The starting design is a nanobody modelled against hydroxyisourate hydrolase from Alicyclobacillus. All structures and binding outcomes here are computed, with none measured.

Target: MGDRDMMSGCITTHILDLAQGLPAGGIEVELWRLVPQREPYRVCKCRTGPDGRPPQPLSEGHAIETGEYEIVLHTKAYYAATGGLFSAETIFPVARVRFHINDPSQHYHIPVLITPSSFTAYRGS

Starting nanobody: QVQLQESGGGLVQAGGSLRLSCAASGSIDSDYFMGWYRQAPGKQREFVAISTKYLIAYAGSVKGRFTISRDNAKNTVYLQMNSLEPEDTAVYYCNVFYGKSGYWGQGTQVTVSA

The two are predicted to dock like this:
Amino acid sequence: MGDRDMMSGCITTHILDLAQGLPAGGIEVELWRLVPQREPYRVCKCRTGPDGRPPQPLSEGHAIETGEYEIVLHTKAYYAATGGLFSAETIFPVARVRFHINDPSQHYHIPVLITPSSFTAYRGS
Amino acid sequence: QVQLQESGGGLVQAGGSLRLSCAASGSIDSDYFMGWYRQAPGKQREFVAISTKYLIAYAGSVKGRFTISRDNAKNTVYLQMNSLEPEDTAVYYCNVFYGKSGYWGQGTQVTVSA
């Protein structure tokens, strides 16, 4: 069994817009890698599809390392684009979700529930 | 493909309680989110509560008074509403997020009299 078969982890997310009761389609999502005492770097940048999911994992396979990552959601821009109905209520320019990976071979699914004034993240499945 | 049926609405005096139920039918697996929204006359539909596999969240206005629960074997979500106030008067809608879409029930009327 090859090492690559044992290192088949991924990082995924799913964004739900609780204010509208819909998946958050078209929200900009970034994944950042944070290495101690070095500048953070962006692993990817994408937009969610209509189902509120990125079209591909944010990172996968051997690209994933043990350590700290951060999902960045452009929540203010998202609510501004949804017809402006909630744009005056948004107080977060972005939502940032920092998490730690101990085992790069696992699936790290991080759903985020958003409103104009709040966000809640958790490890899902 | 998913159909939702709410029940349990009605007329109740302030301070009273009601329990809403929402049964989902059709092809859904255990990886779905069920929740409750409400819409008072002349107002926007607003979030009330959601249950996922790993967490429960409430709107601030109902926290401590309302409790969401679910029976995964029956694909059913409940909303226990205690200490009801006239401001809780609304049509309450069940919502399921599954796949690419949210699905909505027809709504059940809750009226809280003074």

Numbering runs sequentially along each chain, without an antibody scheme. The nanobody's F33, Y37, F47, I50, F97 and W104 gather around the target's L16, L18, G21 and L22. In CDR2, Y54 and L55 meet the target's tail, Y122 to S125, while K100 in CDR3 rests against target D51. Each variant is made from, and compared with, the best design so far, called the template.

Q: What do F33Y in CDR1 and F97I in CDR3 do together?

A: Predicted affinity increases greatly, and this variant becomes the template. Y33 keeps the contact with target L16 and reaches H14, to which its added hydroxyl can hydrogen-bond. The branched I97 retains target L16, G21 and L22 and adds P23. Elsewhere, nanobody D31 forms a salt bridge with target R53, and Y37 and N95 bond to the backbone of target G21. The two substitutions' shares cannot be separated here.

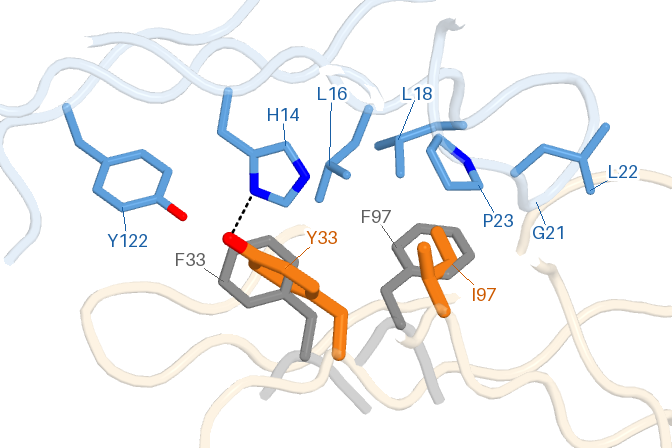
F97I and F33Y near target H14, L16 and P23, with old side chains gray, new ones orange and target residues blue. These views use one predicted model apiece and draw its polar contacts as dashes; the description keeps to bonds found in a majority of the models.

Q: How do Y54D and L55I fare in CDR2?

A: The pair is predicted to be helpful and is carried forward. D54 keeps the tyrosine's hydrogen bonds to target S125 with a much smaller side chain, and I55, like leucine, lies against target Y122. Nanobody T52 gains a hydrogen bond to Y122, so CDR2 may now sit more snugly against the tail.

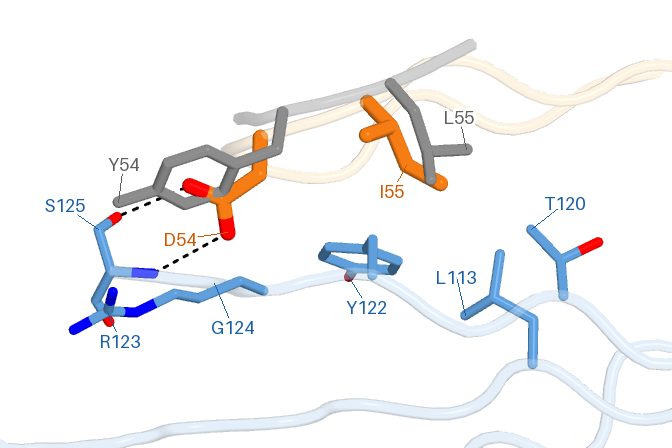
Y54D and L55I beside target Y122, G124 and S125.

Q: What follows from I50R in CDR2 with S101Y and G102T in CDR3?

A: Computed binding goes down sharply, so the template stays. The nanobody shifts position: R50 meets target P57 where isoleucine met L18, residues 101 and 102 move from around target L22 and P23 toward H107, and Y33 loses its bond to target H14. A charged arginine is plausibly a poor partner for the nonpolar L18, though it does not act alone.

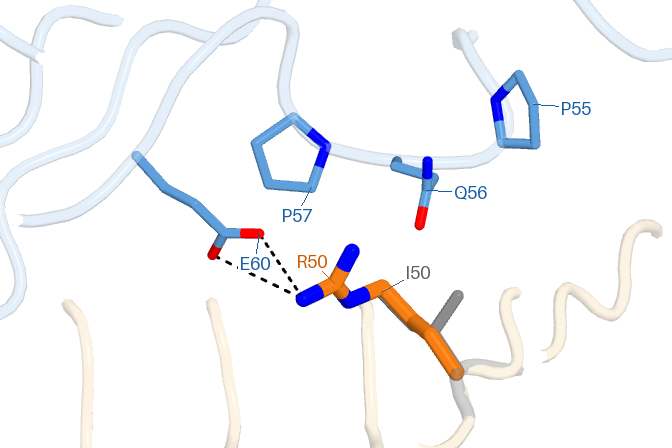
I50R, with the old binder laid onto the new pose, near target P55, Q56, P57 and E60.

Q: What about K53R in CDR2 with N95W in CDR3?

A: They are predicted to destabilize the complex and are dropped. The nanobody's new R53 hydrogen-bonds to target S125, which lysine only grazed. W95 still bonds to the backbone of target G21 and adds contact with L16. These contacts do not explain the decline, although a large indole may fit awkwardly here.

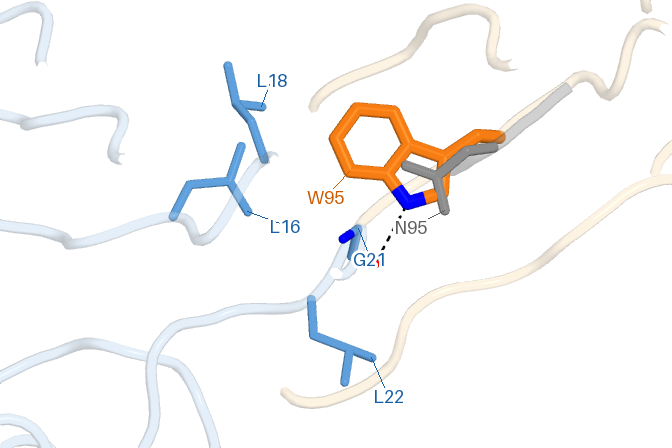
N95W beside target L16, L18, G21 and L22.

Q: What is the effect of T52G in CDR2 and Y98Q in CDR3?

A: Predicted affinity holds steady, and the template stands. Glycine gives up threonine's bond and packing with target Y122, while position 98 has no lasting contact either way. Y33 switches its hydrogen bond from target H14 to Y122, and I55 reaches target L113, which may compensate.

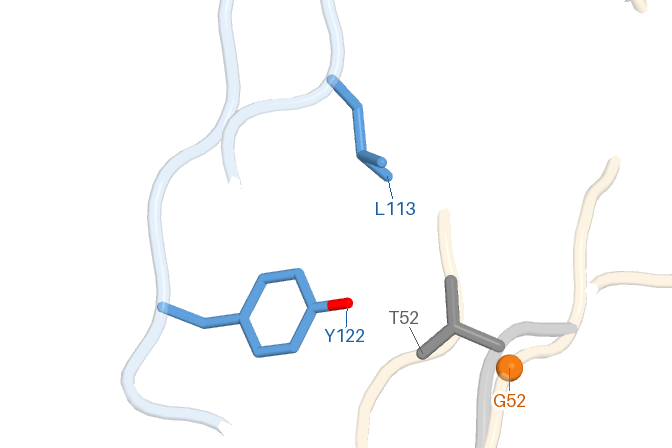
T52G near target L113 and Y122.

Q: How does the template respond to T52Y and A57G in CDR2, plus G99N in CDR3?

A: This set is predicted to be very harmful and is discarded. Y52 leaves target Y122 and only brushes R53, G57 loses a faint contact with target L113, and N99 stays at the margin. D54 also stops packing against the tail, and Y33 loses its bond to target H14. Since glycine was tolerated at 52, added bulk is a likelier problem there than the missing threonine.

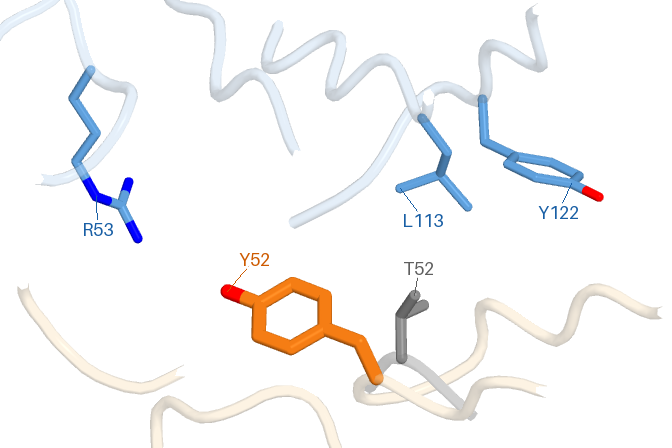
T52Y among target R53, L113 and Y122.

Q: What happens with I28V in CDR1 and S101Y in CDR3?

A: They are predicted to be harmless, but bring no gain and are not kept. Position 28 makes no lasting contact, and Y101 skims target P23 much as serine did. This suggests that the earlier loss with S101Y came from I50R or G102T.

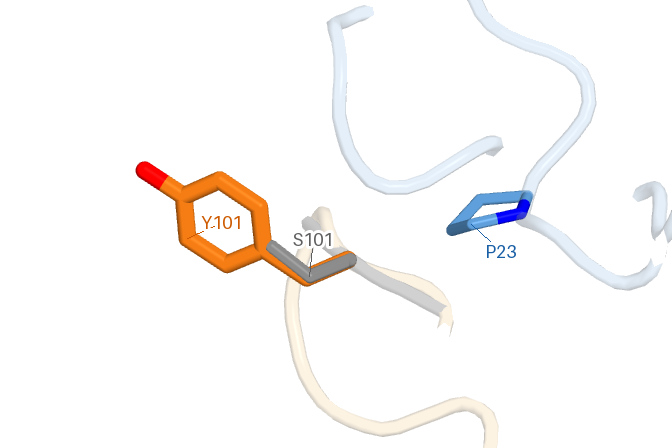
S101Y next to target P23.

Q: And D31H in CDR1 with Y98Q?

A: Computed binding is essentially unchanged, leaving the template in place. Histidine loses the salt bridge to target R53, and Q98 again finds no partner. The bridge seems to contribute little, as is common for charge pairs exposed to water.

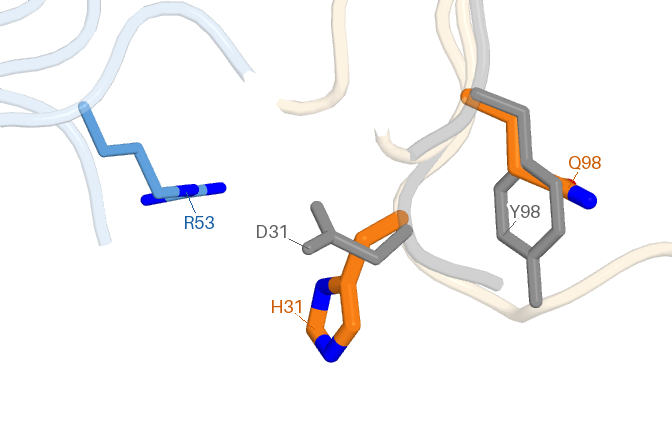
D31H and Y98Q, shown with target R53.

Q: Where do T52M, I97L and S101D lead?

A: Predicted affinity decreases steeply, and none is retained. M52 cannot replace threonine's hydrogen bond and hardly reaches target Y122. L97 touches target L16 but gives up P23, which D101 only grazes, and Y33 comes away from target H14. Bulk at 52 and altered branching at 97 are both plausible causes.

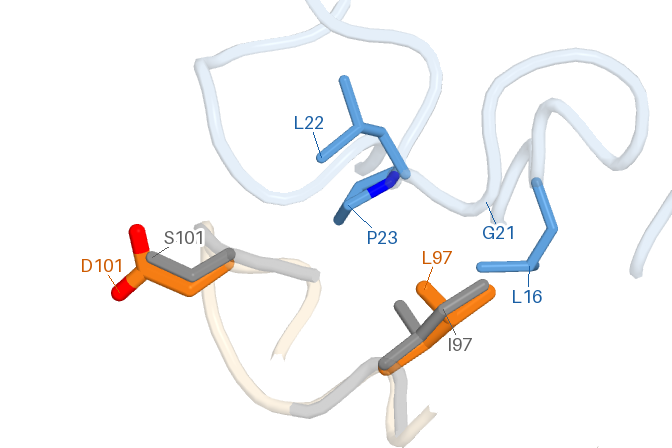
I97L and S101D by target L16, G21, L22 and P23.

Q: What comes of pairing D31N with S101R?

A: The pair is predicted to be neutral, so the template remains. The uncharged N31 loses the salt bridge to target R53, again at no apparent cost. R101 only brushes target P23, and probably has room at this edge of the interface.

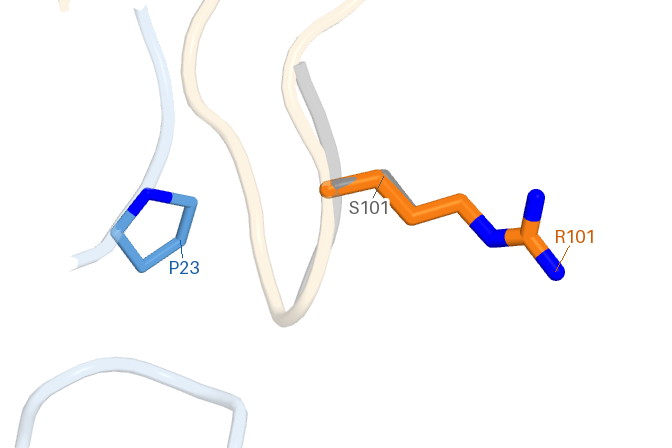
S101R alongside target P23.

Q: How do D31E, I97F and G99Y perform?

A: They are predicted to destabilize the complex severely and are set aside. E31 loses the bridge to target R53, and Y99 stays peripheral. F97, the starting residue, trades target P23 for L16, while Y37 loses its bond to target G21 and N95 its packing there. As the bridge appears dispensable, suspicion falls on 97, where both replacements lose P23, or on 99.

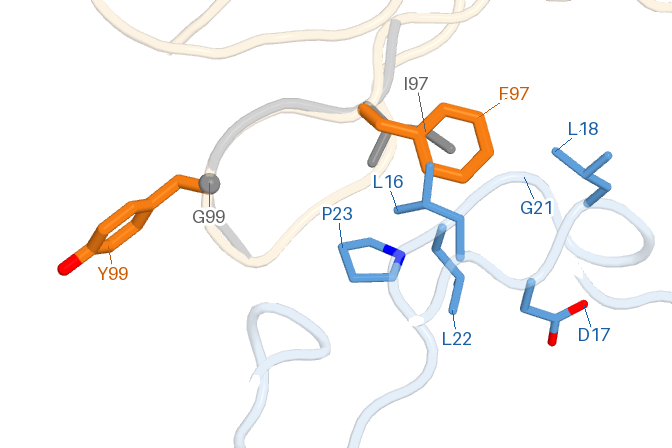
I97F and G99Y near target L16, G21, L22 and P23.

Q: What results from A57V, N95T and K100L?

A: Computed binding goes down, and the template is retained. V57 gains contact with target L113 and T120, and L100 lies against target P50 and D51 as lysine did, though without a complementary charge. The shorter T95 loses its hold on target G21, and W104 parts from G21 too. Loosening there may outweigh the new packing.

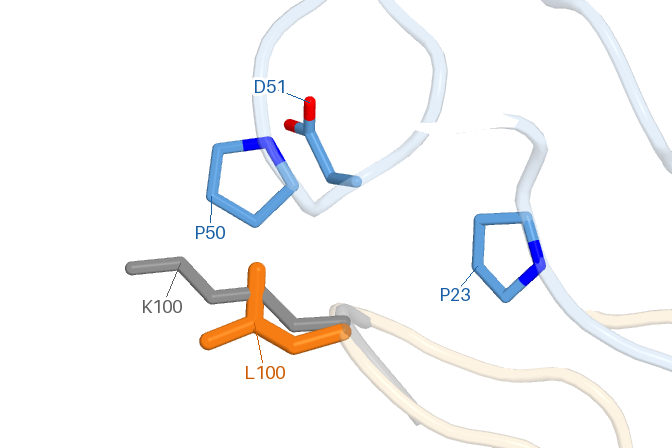
K100L with target P23, P50 and D51.

Q: What do Y33F and I55Y change?

A: Predicted affinity barely moves, and neither is adopted. F33 loses the hydrogen bond to target H14 but still packs against H14 and L16. The larger Y55 extends beyond target Y122 to L113 and T120. Either both changes matter little or they cancel.

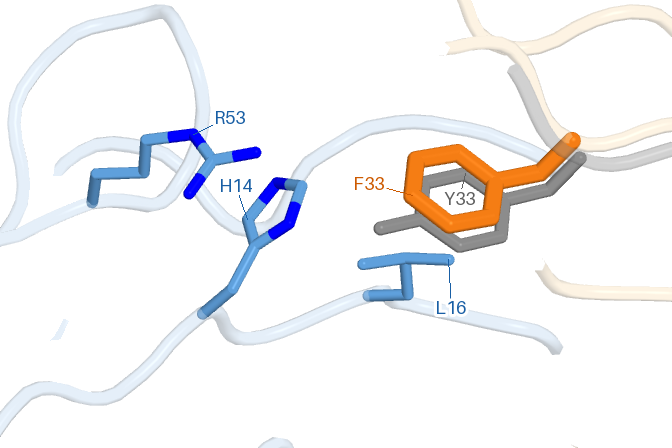
Y33F near target H14, L16 and R53.

Q: What if Y33F comes with I50T?

A: This combination is predicted to be harmless, without displacing the template. F33 again lacks the bond to target H14 but adds L113, and T52 loses its bond to target Y122. T50 preserves the contact with target L18, suggesting that a small branched residue suffices even if somewhat polar.

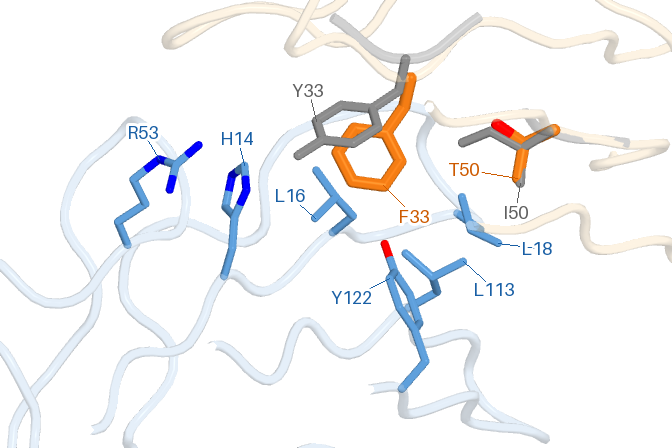
Y33F and I50T among target H14, L16, L18 and L113.

Q: What is the outcome of D54N, G99D and G102D?

A: Computed binding falls far below the template's, so they are dropped. N54 keeps aspartate's contacts with the tail. D99, however, puts a negative charge near target D51, D102 presses against the nonpolar target L22, and N95 loses packing on target G21. Repulsion and a partly buried charge are reasonable suspects, though neither is tested alone.

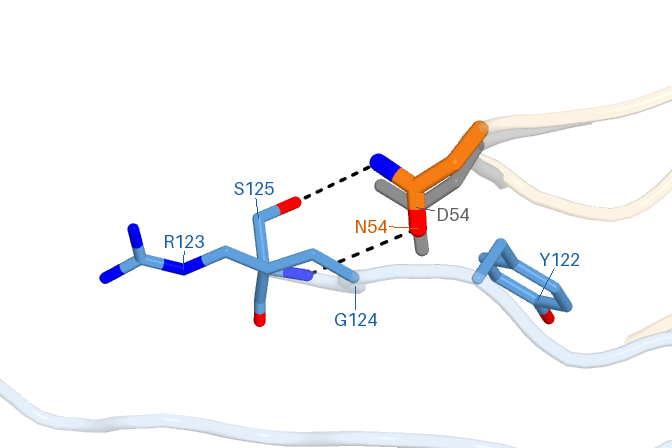
D54N against target Y122, G124 and S125.

Q: What do S30I and Y32A in CDR1 do alongside A57L?

A: They are predicted to stabilize the complex, and this variant becomes the template. Positions 30 and 32 have no lasting contact before or after. Alanine at 57 grazed target L113, while the longer leucine also lightly reaches L18 and T120. Nanobody K53 settles against target S125, but the D31 salt bridge and Y37's bond to target G21 disappear. The contacts give no clear reason for the gain.

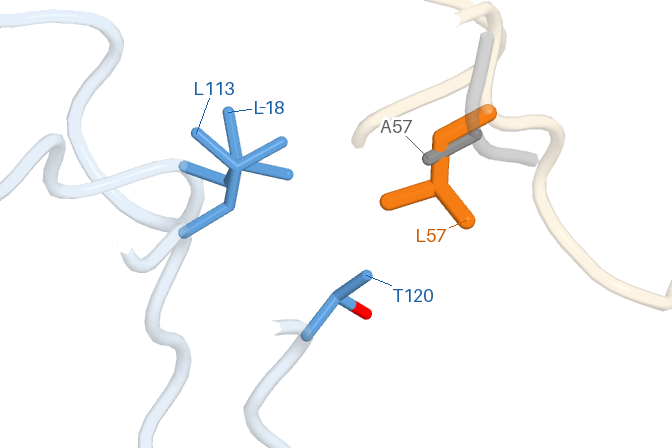
A57L near target L18, L113 and T120.

Q: How do Y33M and G99L compare?

A: Computed binding stays level, and they are not carried forward. M33 keeps target L16 but loses H14 and L113, while L99 only skims target P23 and D51. T52's bond and K53's packing at the tail also go. Position 33 apparently needs no ring, and 99 can accept a side chain.

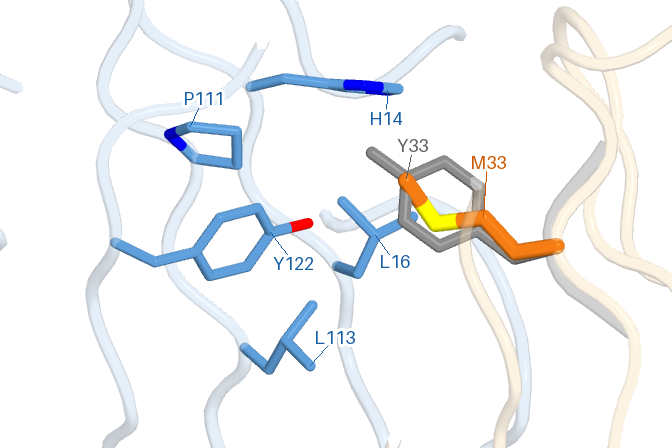
Y33M beside target H14, L16 and L113.

Q: What happens when Y33F joins S101R?

A: Predicted affinity is about the same, so the template holds. F33 packs against target H14 and L16, losing the hydrogen bond and L113, and R101 remains marginal beside target P23. The hydroxyl's repeated dispensability hints that F97I supplied much of the first variant's gain.

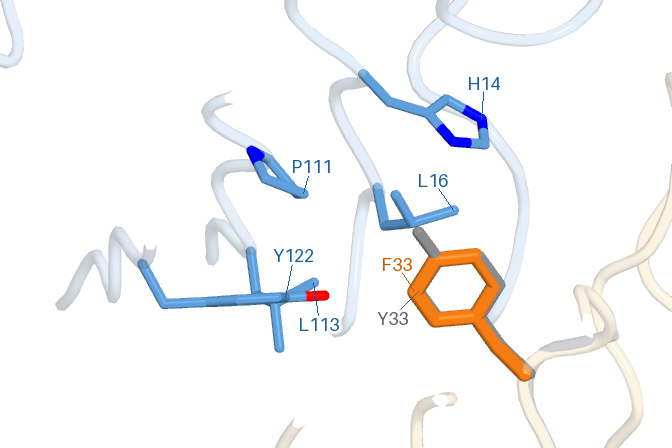
Y33F by target H14, L16 and L113.

The best design overall combines F33Y, F97I, Y54D, L55I, S30I, Y32A and A57L. Its predicted binding is far better than the start's, and its interface is modelled with confidence.

Final nanobody: QVQLQESGGGLVQAGGSLRLSCAASGSIDIDAYMGWYRQAPGKQREFVAISTKDIILYAGSVKGRFTISRDNAKNTVYLQMNSLEPEDTAVYYCNVIYGKSGYWGQGTQVTVSA

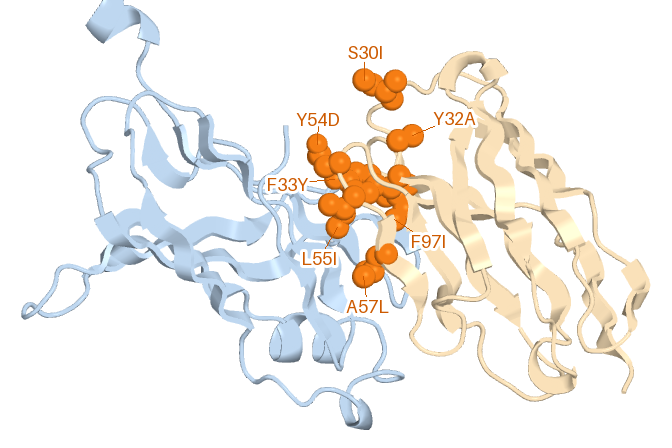
The whole final complex, with the target pale blue, the binder pale orange and side chains that differ from the start as orange spheres.

The predictions favor a binder that covers the target's nonpolar stretch from L16 to P23 and also holds its tail. Isoleucine at 97 spans target L16, G21, L22 and P23, asparagine at 95 bonds to the G21 backbone, and framework Y37, F47 and W104 cover L18 and G21. Position 33 accepts tyrosine, phenylalanine or methionine against target L16. At the tail, the favored arrangement is a small residue at 52, aspartate at 54 bonding to target S125, and a hydrophobic or aromatic residue at 55 against target Y122. Leucine at 57 and lysine at 100, beside target D51, complete it, while positions 31, 98 and 101 appear fairly permissive.

The predictions argue against arginine at 50, bulk at 52, acidic residues at 99 and replacing N95, I97 or G102, although each of these warnings rests on variants with several substitutions.